Student: The target is a bacterial DUF4242 domain-containing protein.

Target sequence: MPKYIIERDIPGAGKLTPTELQGIAQKSCCILHEMGPSIQWLHSYVTGDKVYCIYIADSEQAIRDHAEKGGFPANRIEQITSIIDPTTGD

Starting binder: ESYREVLENMLRRAEAEPDQDYSGSGLMLIMALMGKLENATEVSRSDKDAIFRILKRYQRFFERNKGMSKAESRRAMMEMLRKALAVLN

This is the structural model for those sequences.
Amino acid sequence: MPKYIIERDIPGAGKLTPTELQGIAQKSCCILHEMGPSIQWLHSYVTGDKVYCIYIADSEQAIRDHAEKGGFPANRIEQITSIIDPTTGD
Amino acid sequence: ESYREVLENMLRRAEAEPDQDYSGSGLMLIMALMGKLENATEVSRSDKDAIFRILKRYQRFFERNKGMSKAESRRAMMEMLRKALAVLN
Repeated sequence: MPKYIIERDIPGAGKLTPTELQGIAQKSCCILHEMGPSIQWLHSYVTGDKVYCIYIADSEQAIRDHAEKGGFPANRIEQITSIIDPTTGD
Repeated sequence: ESYREVLENMLRRAEAEPDQDYSGSGLMLIMALMGKLENATEVSRSDKDAIFRILKRYQRFFERNKGMSKAESRRAMMEMLRKALAVLN
């Protein structure tokens, strides 16, 4: 299945407390469970005013459907074609 | 931390910071409250249903009013939290 990065504009994201982040994750997992195995959340990076989410999904539409059910933005959705790190140069 | 405490803490922060802007973050905070509620074993099914209805109503409000002012967004957030707390007795 393809892997995607989703950029979400969420003003104040960096001020979300651990309790709030836990609740967000709990809701996301609930929605993903209802949607089934066609979409999987890997992790997200939370910055000051943005959240960058890494997903595996059958389609870009599955990612948009998850965002709509959760009520938060998917400002850019891009397929990840490759991942590199220091070991790639070995 | 109980669901009541989550609501009370969030309300206290909104009350303490009159310049806080929820026009952008309100939807994420509502999502957080929905997630915490789903997993709040100490909250009765009927109270969960009532609180979910409140959260969904304000979710629609924030979605339709993305251009609202700081004062409007803070007022809406506090109203939502007070209504949810009222369900819990």

Tutor: Every structure here, and every verdict on whether a mutation helps, harms or leaves binding alone, is computed rather than measured.

Student: Binder R13, in helix 1, forms a salt bridge with target E20. What does R13K do?

Tutor: It is expected to reduce affinity. Lysine keeps the bridge and adds a hydrogen bond to the backbone of target K15, so the contacts don't explain the loss.

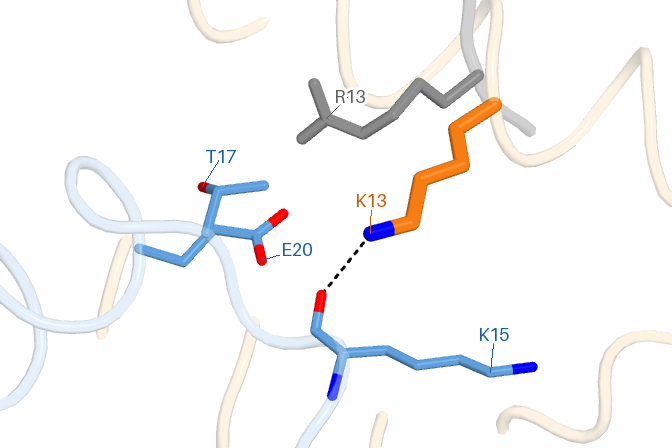
R13K near target K15, T17 and E20, with the old side chain gray, the new one orange and target residues blue. In every panel, a dashed line is a polar contact in that particular model; some don't hold up in repeat predictions, and the text doesn't count them.

Student: In binder helix 2, M28 touches target I10, I24 and F72, while M31 touches target I24, K27, S28 and F72. What about M28F with M31N?

Tutor: That mutant comes out far behind in the prediction. Phenylalanine adds target L16; asparagine hydrogen-bonds to target K27 and the G70 backbone but loses I24 and S28. A rigid ring or a polar amide may suit this greasy patch poorly.

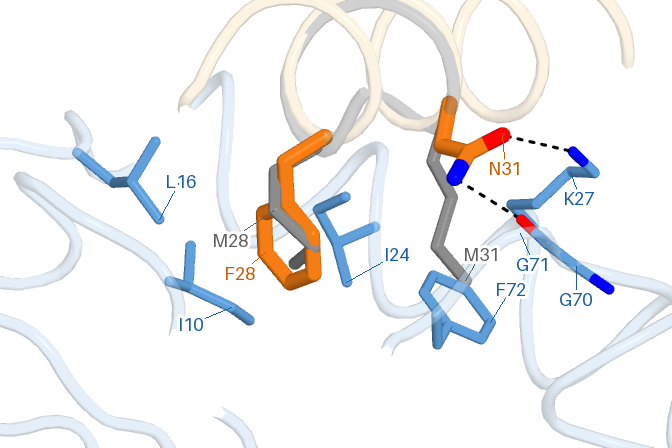
M28F and M31N among target I10, L16, I24, K27, G70 and F72.

Student: Binder A32 lies against target E20, G23 and I24. How does A32R fare?

Tutor: It is predicted to be strongly deleterious. The binder cannot be placed reliably, so its new contacts are unknown. Arginine probably has no room where the helices approach so closely.

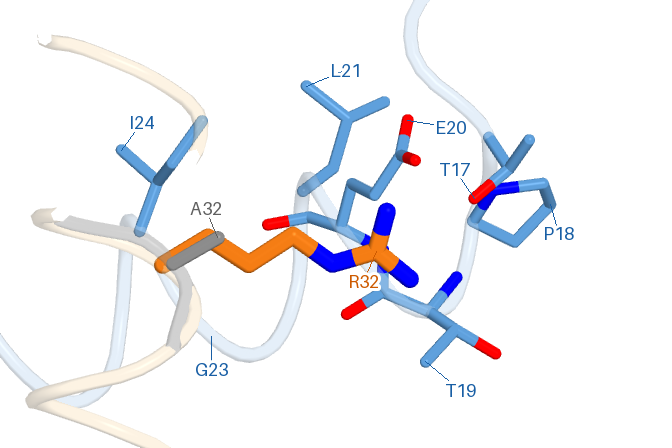
A32R laid onto the earlier design's pose, near target E20, G23 and I24.

Student: What if M31A shortens the methionine beside target I24 and F72, while E63M replaces a helix 3 glutamate that grazes target G71?

Tutor: The pair is expected to enhance affinity and becomes the baseline. Alanine retains target F72, and the new methionine finds no stable partner. Relief of crowding or removal of a charge could be responsible.

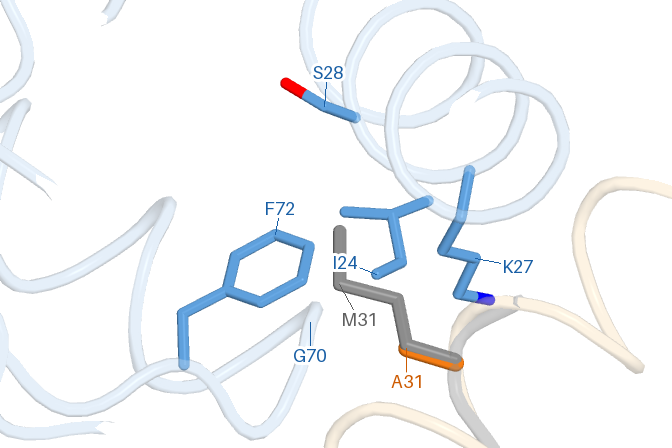
M31A beside target I24, K27, S28 and F72.

Student: Binder G35 skims target G23, Q26 and K27, and binder N39 rests against that Q26. What happens with G35V and N39Q?

Tutor: This mutant is much less likely to bind, by the model. Valine meets target Q26 and K27, glutamine hardly reaches Q26, and binder M10, R13 and A32 lose contacts with target E20. The valine may wedge the helices apart.

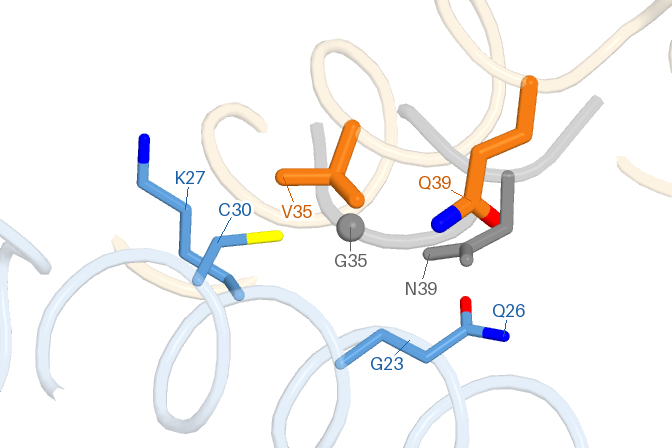
G35V and N39Q facing target G23, Q26 and K27.

Student: And N39Q with V6H, whose helix 1 valine touches target T19?

Tutor: It is far inferior by the score. Both positions keep their partners, although binder M10 loses target E20. That hardly explains so large a drop, and neither mutation is tested alone.

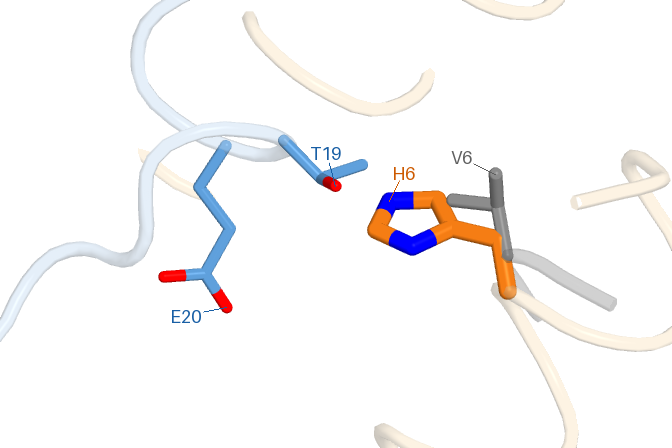
V6H beside target T19 and E20.

Student: Suppose R13K, at the bridge to target E20, accompanies G35S, at the glycine near target K27?

Tutor: Together they are predicted to be deleterious. Lysine retains the bridge and serine contacts target K27. Some contacts appear elsewhere, but binder M10 and A32 lose target E20, and binder M34 loses target K27. Since R13K is unfavorable alone, serine's share is unclear.

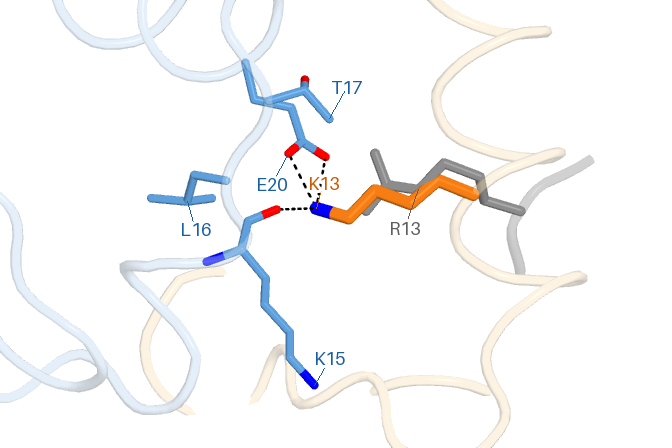
R13K near target K15, L16, T17 and E20.

Student: Binder K36, in helix 2, touches target T19 and G23 and hydrogen-bonds to Q22. What does K36Q do?

Tutor: The prediction puts it behind the baseline. Glutamine stays against target G23 but trades the Q22 bond for one to the T19 backbone. Its amide may cover this surface less well than lysine's hydrocarbon stem.

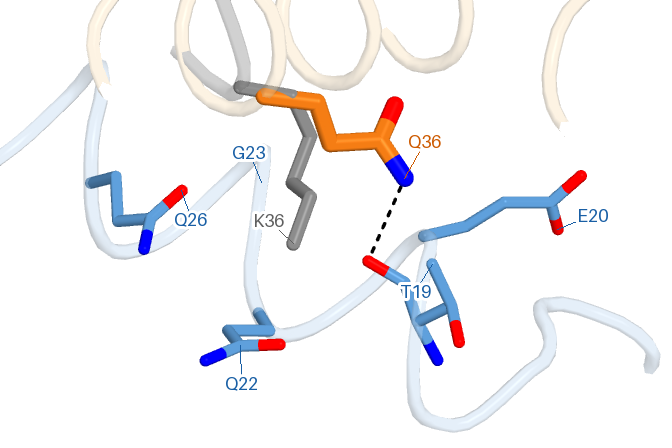
K36Q facing target T19, Q22 and G23.

Student: And K36L, replacing that same lysine?

Tutor: This one comes out ahead in the prediction and is the new baseline. Leucine covers target T19 and G23 without the Q22 bond, while binder N39 gains a hydrogen bond to target Q26. That bond also appears with K36Q, so nonpolar packing is the likelier benefit.

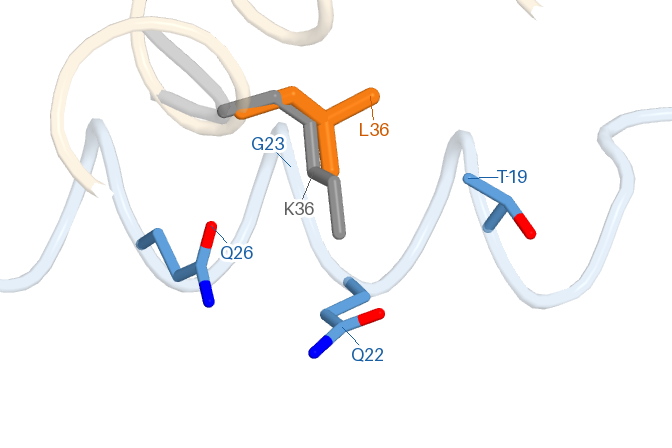
K36L facing target T19, Q22, G23 and Q26.

Student: Binder A32 and G35 both face target G23, the glycine only loosely. What about A32G with G35Y?

Tutor: They are expected to reduce affinity sharply. The binder shifts, with tyrosine against target Q26 and C30 and the new glycine scarcely reaching G23 and I24. Losing a snug methyl group while adding bulk nearby probably spoils the fit.

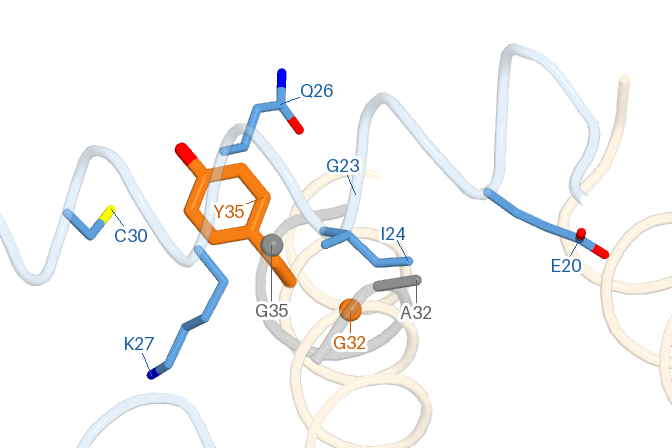
A32G and G35Y along target G23, I24, Q26 and C30.

Student: In this baseline, binder A31 touches target K27 and F72, while binder E38 has no consistent partner. How do A31Y and E38W fare?

Tutor: By the score, the mutant is far inferior. Tyrosine adds target I24, S28, I31 and G70, and tryptophan reaches target C30. More contact need not mean better fit, as the rings may crowd the interface.

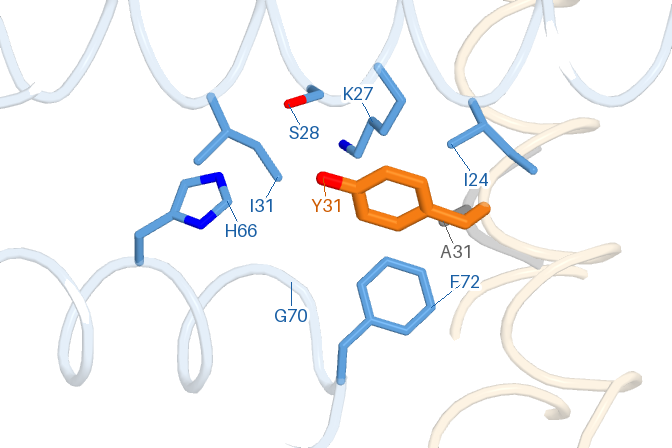
A31Y among target I24, K27, S28, I31, G70 and F72.

Student: Binder L27 in helix 2 and Q59 in helix 3 both brush target G70 and G71. What follows from L27K and Q59R?

Tutor: Binding becomes less likely, by the model. Lysine only grazes target G71. Arginine hydrogen-bonds to the backbone of target K69 but sits near target K27, so charge repulsion may contribute.

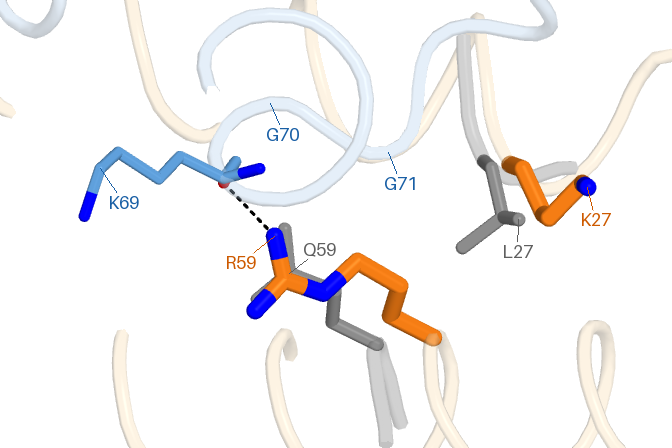
L27K and Q59R beside target K69, G70 and G71.

Student: What about R13V with N39R, replacing the binder's partners for target E20 and Q26?

Tutor: These mutations are predicted to be deleterious. Valine makes no lasting contact, and the new arginine touches target Q26 without a hydrogen bond. Losing the salt bridge and that bond is a plausible cause.

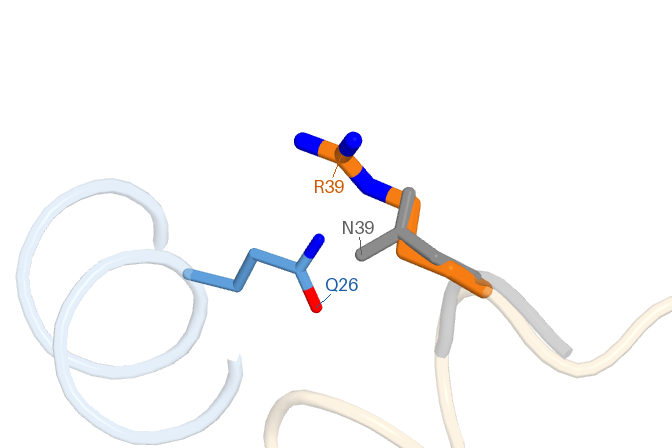
N39R beside target Q26.

Student: Binder L29 contacts target E20, and binder L27 sits loosely by target G70 and G71. What do L27M and L29F do?

Tutor: They come out behind in the prediction. Methionine settles against target G71, and phenylalanine meets target L16 instead of E20. Binder A32 loses target G23, suggesting that helix 2 is less well seated.

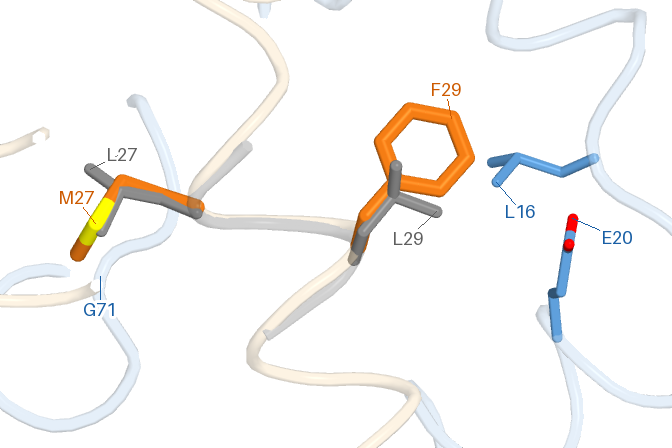
L27M and L29F with target L16, E20 and G71.

Student: And L29R at that same leucine, with M28I at the methionine touching target I10, I24 and F72?

Tutor: The combination is predicted to be neutral, so the baseline stays. Isoleucine keeps those hydrophobic partners, while arginine touches target L16 and forms a salt bridge with E20. Both may be tolerated, or their effects may cancel.

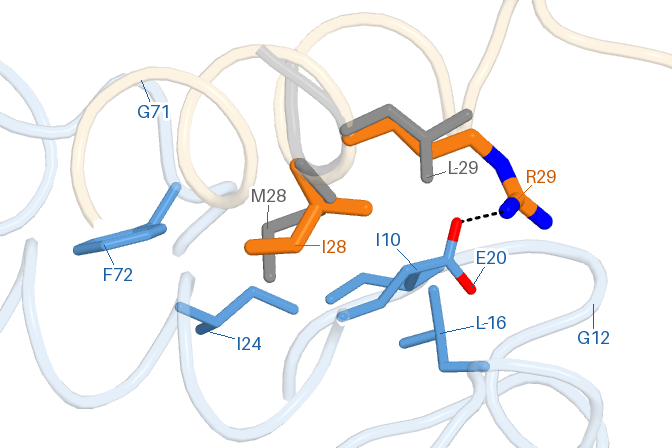
M28I and L29R among target I10, L16, E20, I24 and F72.

Student: Early in binder helix 2, G24 has no regular partner and S25 just reaches target P11. What happens with G24A and S25L?

Tutor: They are expected to enhance affinity greatly, and both join the baseline. Each touches target I10, with leucine also reaching L16. Binder R13 and Q20 gain hydrogen bonds to the backbones of target K15 and P11, respectively, and binder E17 forms a salt bridge with target K15. Covering hydrophobic surface probably helps, and both new residues may steady the helix.

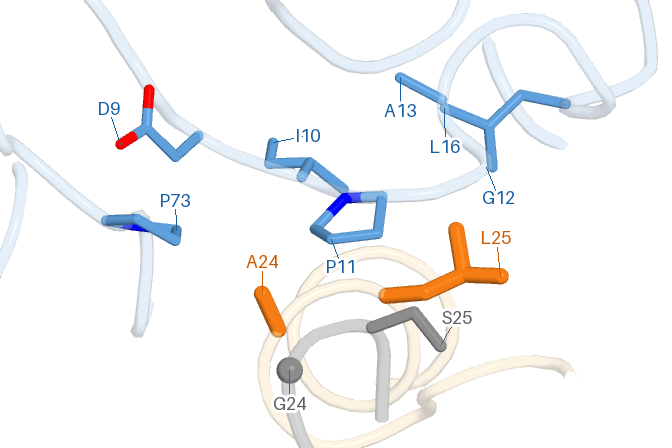
G24A and S25L near target I10, P11 and L16.

Student: Binder M63 now touches target E68 and G71, and binder A31 still meets target K27 and F72. What about A31M with M63K?

Tutor: That mutant is inferior by the score. Methionine regains target I24 and S28, while lysine keeps target G71 and hydrogen-bonds to the K69 backbone. This fits a preference for a small residue at 31 or an uncharged one at 63, without separating them.

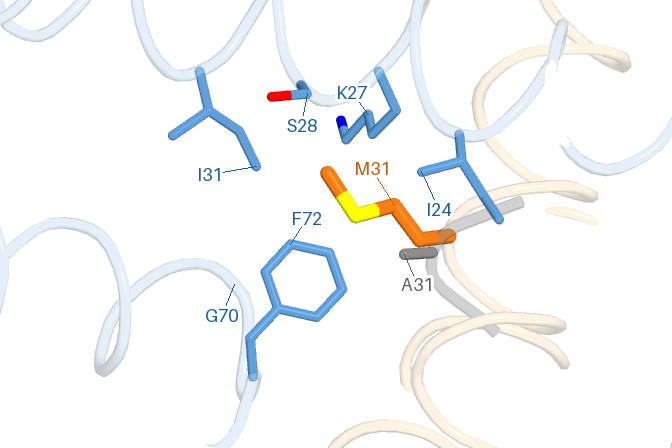
A31M among target I24, K27, S28 and F72.

Student: How about A31D at that alanine, plus Q59N, whose glutamine now hydrogen-bonds to the backbone of target G70?

Tutor: The model makes it less likely to bind. Aspartate touches target K27 and F72 without forming a salt bridge, and asparagine loses its hold on the target. Burying an unpaired charge and shortening the donor could each be costly.

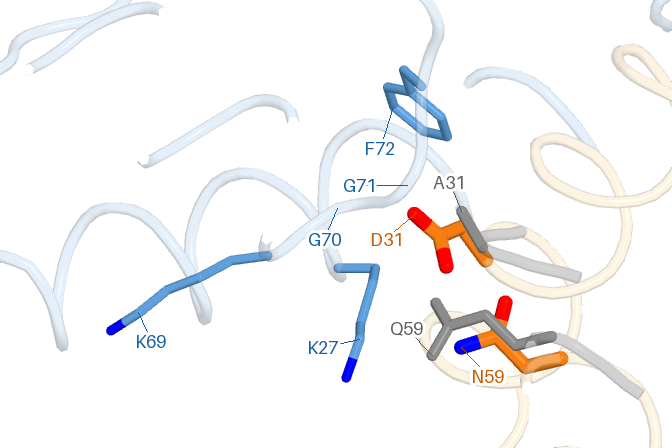
A31D and Q59N near target K27, G70 and F72.

Student: Binder M34 leans on target K27. What does M34E do with Q59K, at the glutamine bonded to target G70?

Tutor: The prediction has them about level with the baseline, which is retained. Glutamate forms a salt bridge with target K27. Lysine bonds to the backbone of target K69 but brings positive charge near that same K27, perhaps offsetting the bridge.

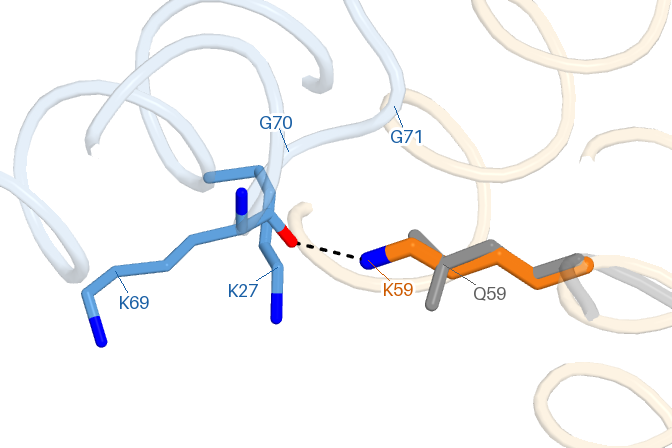
Q59K near target K27, K69 and G70.

Student: Which design is best overall?

Tutor: The one carrying G24A, S25L, M31A, K36L and E63M. It comes out far ahead of the start in the prediction, with a confidently modelled interface.

Its sequence is: ESYREVLENMLRRAEAEPDQDYSALGLMLIAALMGLLENATEVSRSDKDAIFRILKRYQRFFMRNKGMSKAESRRAMMEMLRKALAVLN

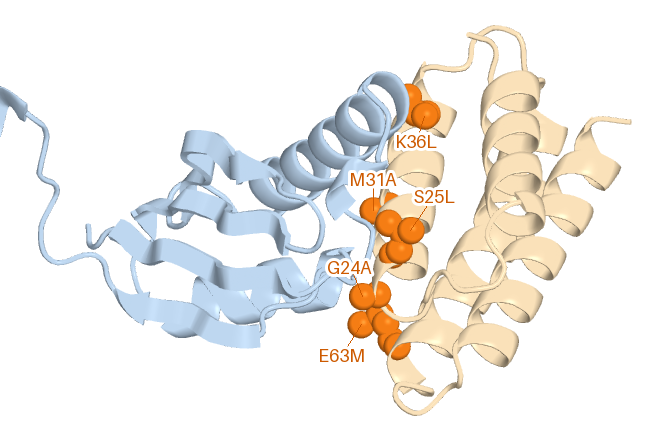
The final complex, with the target pale blue, the binder pale orange and side chains that differ from the start as orange spheres.

Student: What does this target want from a binder?

Tutor: The predictions favor a largely nonpolar face on helix 2. Binder A24, L25, M28 and L29 cover target I10, L16, I24 and F72, and binder L36 lies over target T19 and G23. Between them, small residues at binder 31, 32 and 35 appear to let the helices approach, though only position 32 is tested alone.

Around that core, they favor salt bridges from binder R13 and E17 to target E20 and K15, hydrogen bonds from binder N39 and Q59 to target Q26 and the G70 backbone, and possibly methionine at binder 63. They argue against bulk at the small positions and, more tentatively, against aromatic rings at binder 28 or 29 and positive charge near target K27.